# Reviewing a minibinder against FlgN

Target, FlgN protein from Desulfovibrionaceae: MQSRIRDNMHRQAGALKVLFGLLEEEFACLTGRDPQAVTGIELSVQELLRQVAMERVALRKLVVATVPGAQNMADFVATLPQEDRGEFERLLREADEREQACAVQAEKNAQLAYALVEQSRGMLDFMHRQIQPKDTTTYGRSGRYAQHHPQAALLRGRL

Starting design, a 63-residue minibinder: MEEIKKQLEKLEKSFEVIEKTLEKLKKGEGDIESSIYTFILMLLLYDFYEDIEELEKLIEEEQ

Predicted structure:
């Protein structure tokens, strides 16, 4: 039973390590124009999330089966001889750290997406102004209001 | 001019979907599973930029 719990924790940490790398690749791809690459990355992300969820359900069952009345890994670790506790405490810390790293990266990816949406709103507003029949603010644009150069860089760049 | 107005309407409608998807991402803030909405936004933005390029071409053709 301890070896199955250990192996489960190793698989979780391994999956979270790979997930972090995929989330980093997703961040880099937000500036690229490759929808097939992005789709492949996200399919892998979703599969790893499913795998971690399954491992966590299995871990809970192993803990309950090993220690009657236990509800979590902390309860399980508390029943171990002192010499065995350090290994499982390290495994728990590693999984928590890797999950936290994934959450931080997912938030970074979201923040980049927020910025890209704001940029796209500006592009749409710019197009509205070019097409609108109104012309009452014409001279104010020429001095201090540079409205066209970021658009060109955006359309040619990697976002 | 009719083609330009139609393309602009297409952009406006696609941006509404982008904004709705963004709201779903904001609701899942801090949740790794919300990465699906980041992905959907990336695909929507790729299409939006292509539609912007088409609008620019239509404007240039009228000049």
């Amino acid at each position: 039973m301890q070896s199955r719990i250990r192996d489960n924790m190793h698989r979780q940490a391994g999956a979270l390590k790979v997930l972090f790398g995929l989330l980093e690749e997703e961040f880099a791809c937000l500036t690229g124009r490759d929808p097939q690459a992005v789709t492949g990355i996200e399919l892998s992300v979703q599969e790893l999330l499913r795998q971690v969820a399954m491992e966590r359900v299995a871990l809970r069952k192993l803990v309950v089966a090993t220690v009657p009345g236990a509800q979590n890994m902390a309860d399980f670790v508390a029943t171990l001889p002192q010499e065995d506790r350090g290994e499982f405490e390290r495994l728990l810390r590693e999984a928590d750290e890797r999950e936290q790293a994934c959450a931080v990266q997912a938030e970074k990816n979201a923040q980049l997406a927020y910025a890209l949406v704001e940029q796209s709103r500006g592009m749409l507003d710019f197009m509205h102004r070019q097409i609108q029949p109104k012309d009452t603010t014409t001279y104010g644009r020429s001095g201090r209001y540079a409205q066209h150069h970021p658009q060109a860089a955006l359309l040619r760049g990697r976002l | 001019m009719e083609e330009i107005k139609k393309q602009l309407e297409k952009l406006e409608k696609s941006f509404e979907v982008i904004e709705k998807t963004l709201e779903k991402l904001k609701k899942g803030e801090g949740d790794i599973e919300s990465s699906i909405y980041t992905f959907i936004l990336m695909l929507l933005l790729y299409d939006f930029y292509e539609d912007i390029e088409e609008l620019e071409k239509l404007i240039e053709e009228e000049q």

The site is mostly helical. Binder helix 1 follows the target from Ala110 to Ile131, while helix 2 also reaches the surface around the target's Arg33, Glu42 and Leu49. All structures and binding effects here come from computational prediction, not experiment.

Each step mutates the best design so far and is compared with it. Mutated residues are the binder's, and their contact partners are the target's.

## Around the target's Glu42 and Leu49

The first step combines M1N, K26E and I36K. Met1 has no stable partner, Lys26 rests on Tyr114, and Ile36 touches Glu42 and forms a backbone hydrogen bond with it. Predicted binding is about unchanged, so the starting design stays. Glu26 still meets Tyr114 and Lys36 keeps the hydrogen bond, suggesting that neither contact needs the original side chain.

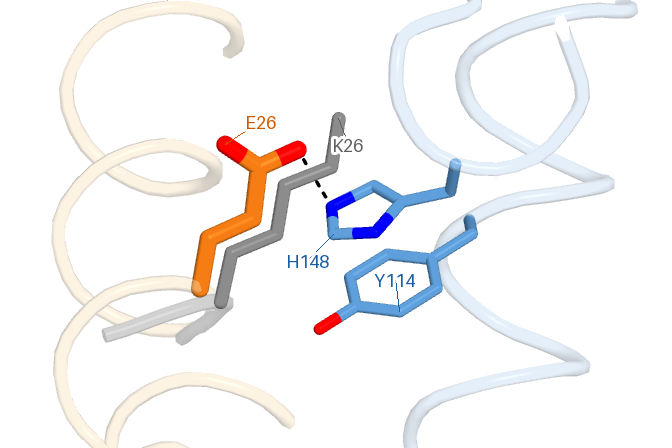
K26E near the target's Tyr114 and His148, with the old side chain gray, the new one orange and target residues blue. Dashes in these pictures mark polar contacts in a single prediction; a bond that most other predictions lack is treated as absent in the text.

I36K returns with F39A and E62A. Phe39 covers Val38, Thr39 and Glu42, while Glu62 has no lasting contact. This design is predicted to bind more tightly, and all three mutations carry forward. Lys36 and Ala39 both touch Glu42, and the binder's Leu41 gains Val117. Removing the ring may let helix 2 settle differently, though no mutation is isolated.

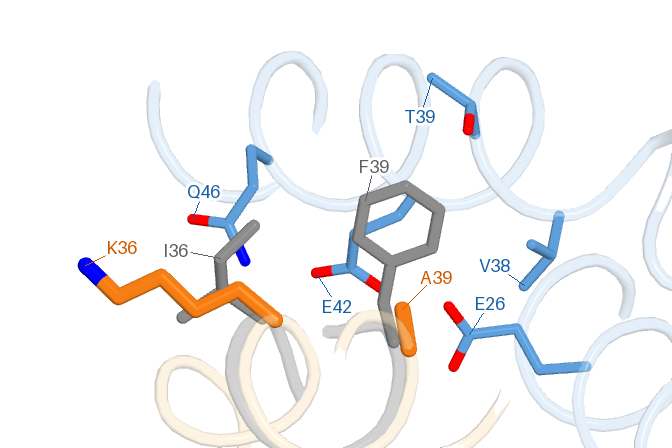
F39A and I36K with the target's Val38, Thr39, Glu42 and Gln46.

I32Y alters a residue nestled against Leu49, Cys102 and Ala103, and F48H one lying on Ser120. The pair is predicted to bind much more weakly. Tyr32 adds Leu19 and a hydrogen bond to Glu99, and His48 hydrogen-bonds to Ser120. These gains leave the drop unexplained, although burying polar groups may cost more than their bonds repay.

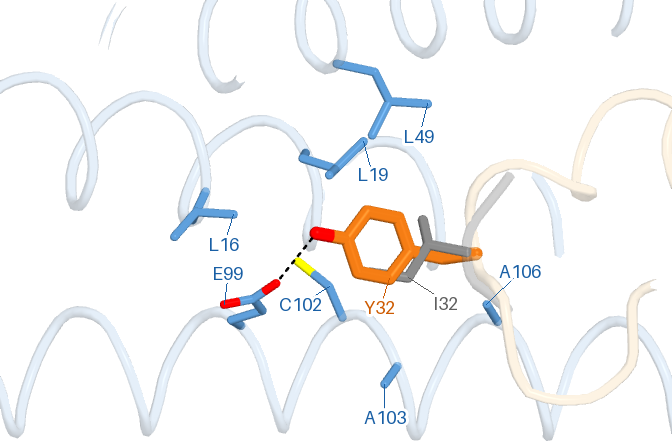
I32Y among the target's Leu19, Leu49, Glu99, Cys102 and Ala103.

## Along the target's Ala110 to Ile131

Next come L22A and L25I. Both leucines touch Tyr114, with Leu22 also reaching Val117 and Leu25 reaching Ala110. The variant is predicted to bind more weakly. Each replacement retains only Tyr114, so thinner hydrophobic coverage is the likely cause.

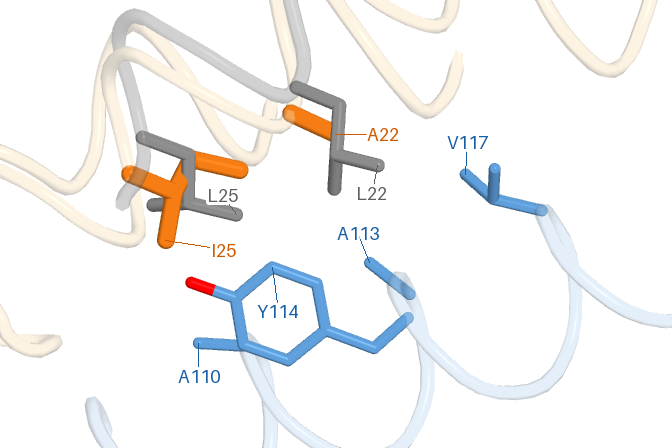
L25I and L22A facing the target's Ala110, Tyr114 and Val117.

I4L and E53W replace a contact with Ile131 and a salt bridge with Arg156, respectively. Predicted binding hardly moves, and neither is kept. Leu4 preserves its contact while Trp53 finds no stable partner, suggesting that this salt bridge is dispensable.

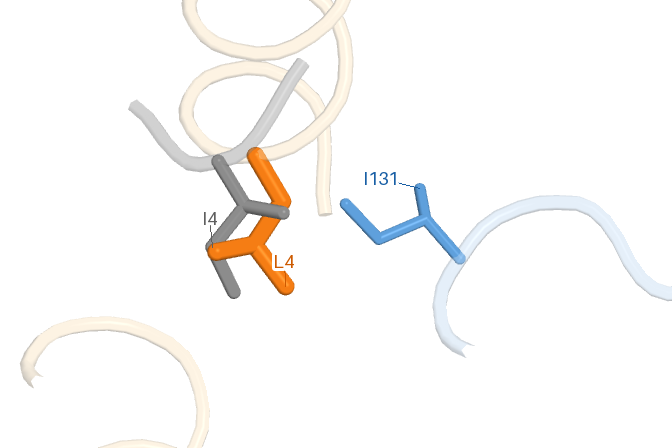
I4L beside the target's Ile131.

## His128 and the length of helix 2

E12M, I32R and L41A arrive together. Glu12 hydrogen-bonds to His128, Ile32 occupies the Leu49 patch, and Leu41 touches Val117. The model predicts much weaker binding. Met12 contacts Leu124 and His128, but Arg32 leaves Cys102 and Ala103 for Gln46 and Arg50, and Ala41 only grazes Ala113. Lost hydrophobic burial at 32 and 41 plausibly contributes.

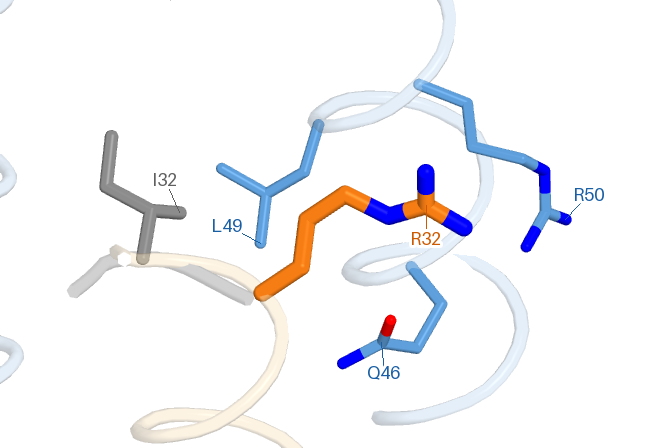
I32R with the target's Gln46, Leu49 and Arg50, the old binder overlaid on the new pose.

E12K changes the same His128 partner, alongside Y49D. Tyr49 hydrogen-bonds to Ser120 and touches Met123, Ala152 and Leu155. The result is predicted to bind more tightly and becomes the best design so far. Lys12 touches His128 without the hydrogen bond, while Asp49 keeps Leu155 and forms a salt bridge with Arg33. That charge pairing is a plausible reason, but the two mutations cannot be separated.

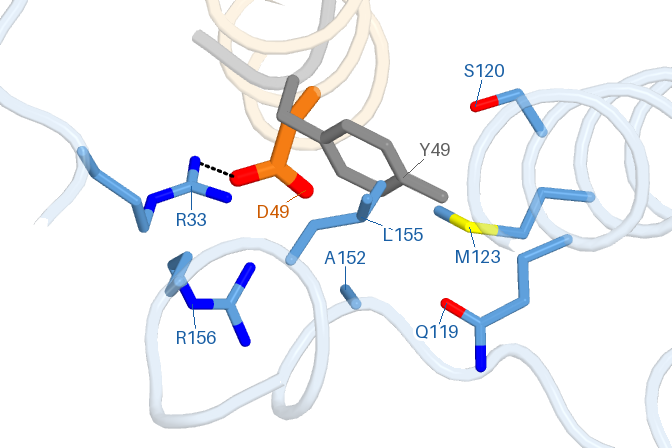
Y49D with the target's Arg33, Ser120, Met123 and Leu155.

The next step makes T38V, L43I and Y46K. Thr38 touches Asn109 and Ala110, Leu43 meets Pro35 and Val38, and Tyr46 lies on Arg33 while hydrogen-bonding to Leu30's backbone. Binding is predicted to stay similar, and the mutations are dropped. Val38 of the binder now meets Leu30 and Ala113, Lys46 moves to Pro35, and Ile43 makes only faint contact. This stretch seems able to trade partners.

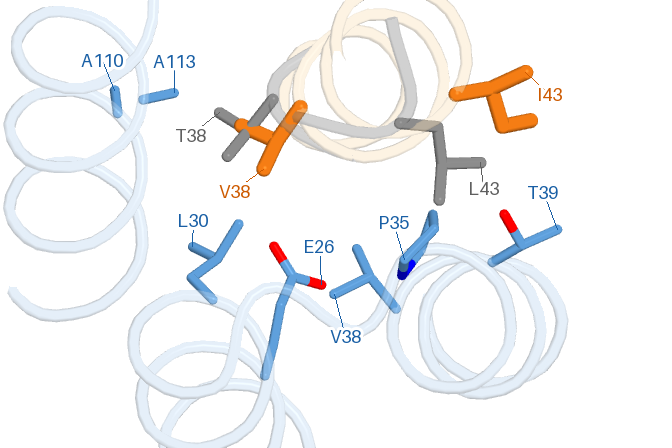
T38V and L43I near the target's Leu30, Pro35, Val38 and Ala113.

## Around the target's Glu26 and Gln46

E19A, L22F and S35F replace a salt bridge with Arg121, contacts with Tyr114 and Val117, and hydrogen bonds to Glu26 and Glu42, respectively. Together they are predicted to bind much more weakly. Ala19 loses its partner, Phe22 keeps both, and Phe35 reaches Leu23, Leu49 and Ala106. The binder's Leu25 and Lys26 lose Tyr114, so added bulk may compound the loss of polar bonds.

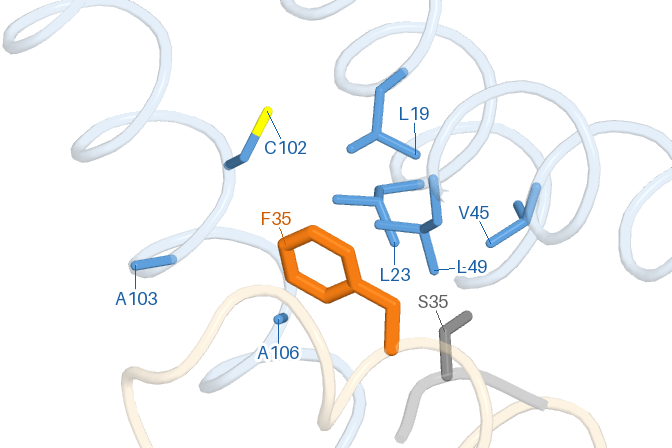
S35F among the target's Leu23, Leu49 and Ala106.

S35R revisits that serine, with K36V changing the lysine against Glu42 and Gln46. Much weaker binding is predicted. Arg35 forms salt bridges with both glutamates, but the pose shifts, Val36 scarcely reaches Gln46, and the binder's Leu25 loses Ala110 and Tyr114. As with phenylalanine, position 35 may lack room for a large side chain.

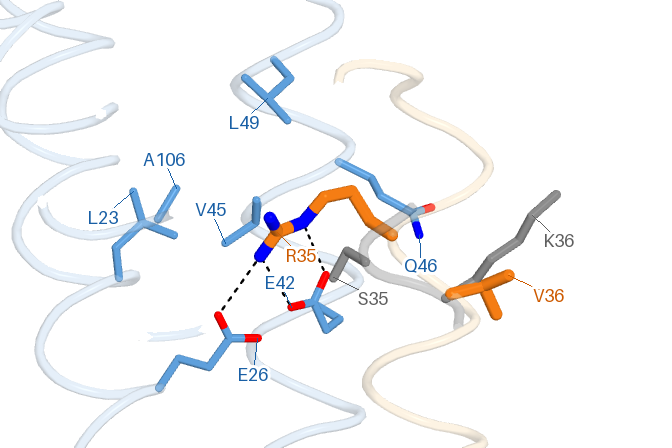
S35R and K36V with the target's Glu26, Glu42 and Gln46, the old binder overlaid on the new pose.

## Contacts across both helices

F15M, K36P and L43P follow. Phe15 spans Ser120, Arg121 and Leu124, Lys36 meets Glu42 and Gln46, and Leu43 meets Pro35 and Val38. This combination is predicted to bind far more weakly. Met15 keeps its partners, but both prolines nearly lose contact. Proline lacks a backbone NH, so it probably disturbs helix 2 and the bond to Glu42.

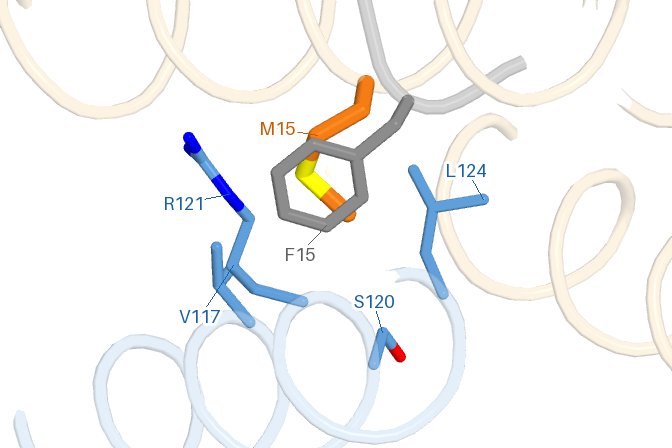
F15M facing the target's Ser120, Arg121 and Leu124.

F15N, L25F and F48E alter Phe15 again, Leu25 on Ala110 and Tyr114, and Phe48 on Ser120 and Leu124. The design is predicted to bind much more weakly, and its placement is too uncertain to assign contacts. Making both rings polar may strip the cover from Leu124.

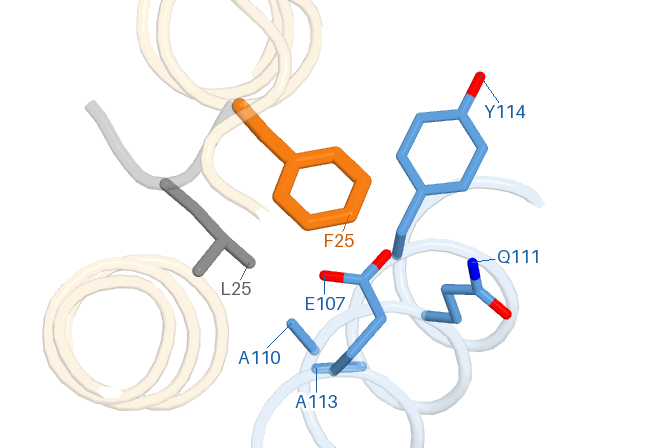
L25F near the target's Ala110 and Tyr114.

I18P changes a partner of Val117, and L55Y a partner of Met127 and Ile131. Predicted binding is far weaker, with no reliable docked arrangement. A proline within helix 1 could distort it, though Tyr55 may also contribute.

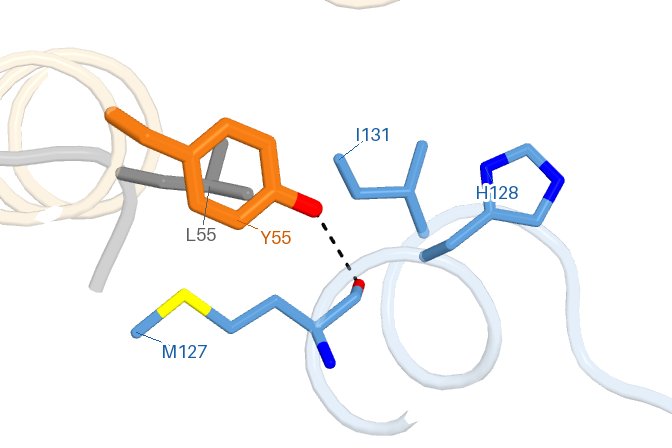
L55Y beside the target's Met127, His128 and Ile131.

F15L replaces the ring over Ser120, Arg121 and Leu124, while K26Y replaces the lysine on Tyr114. The pair is predicted to bind much more weakly. Tyr26 keeps its contact, but Leu15 only brushes Arg121 and Leu124. Leucine may cover this surface less well than the flat ring.

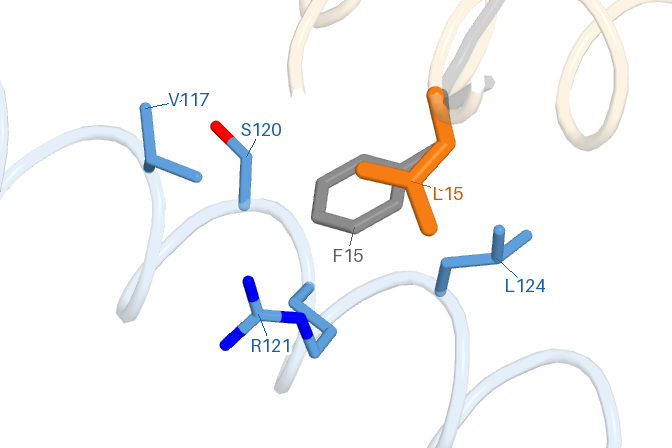
F15L with the target's Ser120, Arg121 and Leu124.

## The flanks and middle of helix 2

E33K and E53D come next. Glu33 touches Leu49 and forms a backbone hydrogen bond with Gln46, while Glu53 pairs with Arg156. The prediction shows little change, and neither mutation is retained. Lys33 keeps the backbone bond and Asp53 loses Arg156, again suggesting that this salt bridge adds little.

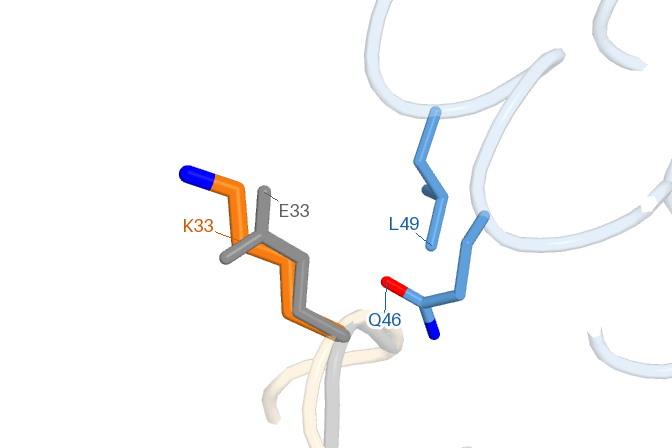
E33K near the target's Gln46 and Leu49.

K26E, K36Y and L41F change residues resting on Tyr114, on Glu42 and Gln46, and on Ala113 and Val117, respectively. The variant is predicted to bind far more weakly. Glu26 and Phe41 keep their partners, Tyr36 retains only the backbone bond, and the binder's Ile18 loses Val117. Since K26E was tolerated earlier, crowding by the new rings is the likelier explanation.

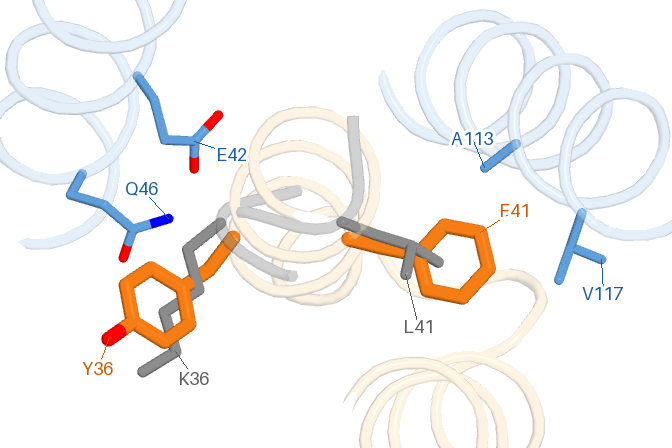
L41F and K36Y with the target's Glu42, Gln46, Ala113 and Val117.

## What the site favors

The best design overall carries E12K, I36K, F39A, Y49D and E62A. It is predicted to bind more tightly than the start, with a confidently modelled interface.

Final design: MEEIKKQLEKLKKSFEVIEKTLEKLKKGEGDIESSKYTAILMLLLYDFDEDIEELEKLIEEAQ

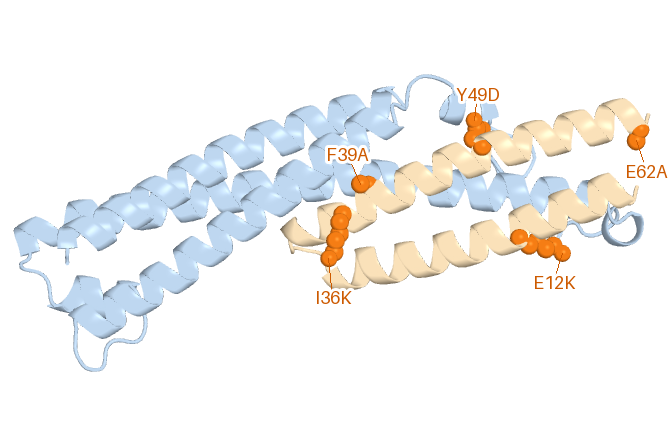
The final complex, target pale blue and binder pale orange, with side chains that differ from the start as orange spheres.

The predictions favor a continuous hydrophobic face along the target's Ala110 to Ile131. In the binder, that means phenylalanines at 15 and 48 and aliphatic side chains at 18, 22, 25, 41 and 55, plus isoleucine at 32 for the target's Leu49 patch. They also favor a small hydrogen-bonding residue at 35, lysine at 36 with alanine at 39 beside the target's Glu42, and aspartate at 49 facing its Arg33.

Binder positions 4, 33, 38, 46 and 53 appear more forgiving. The predictions argue against helical prolines, bulky residues at 35, and polar replacements in the hydrophobic face, even when these add bonds. Because every step combines mutations, each single-position preference remains an inference.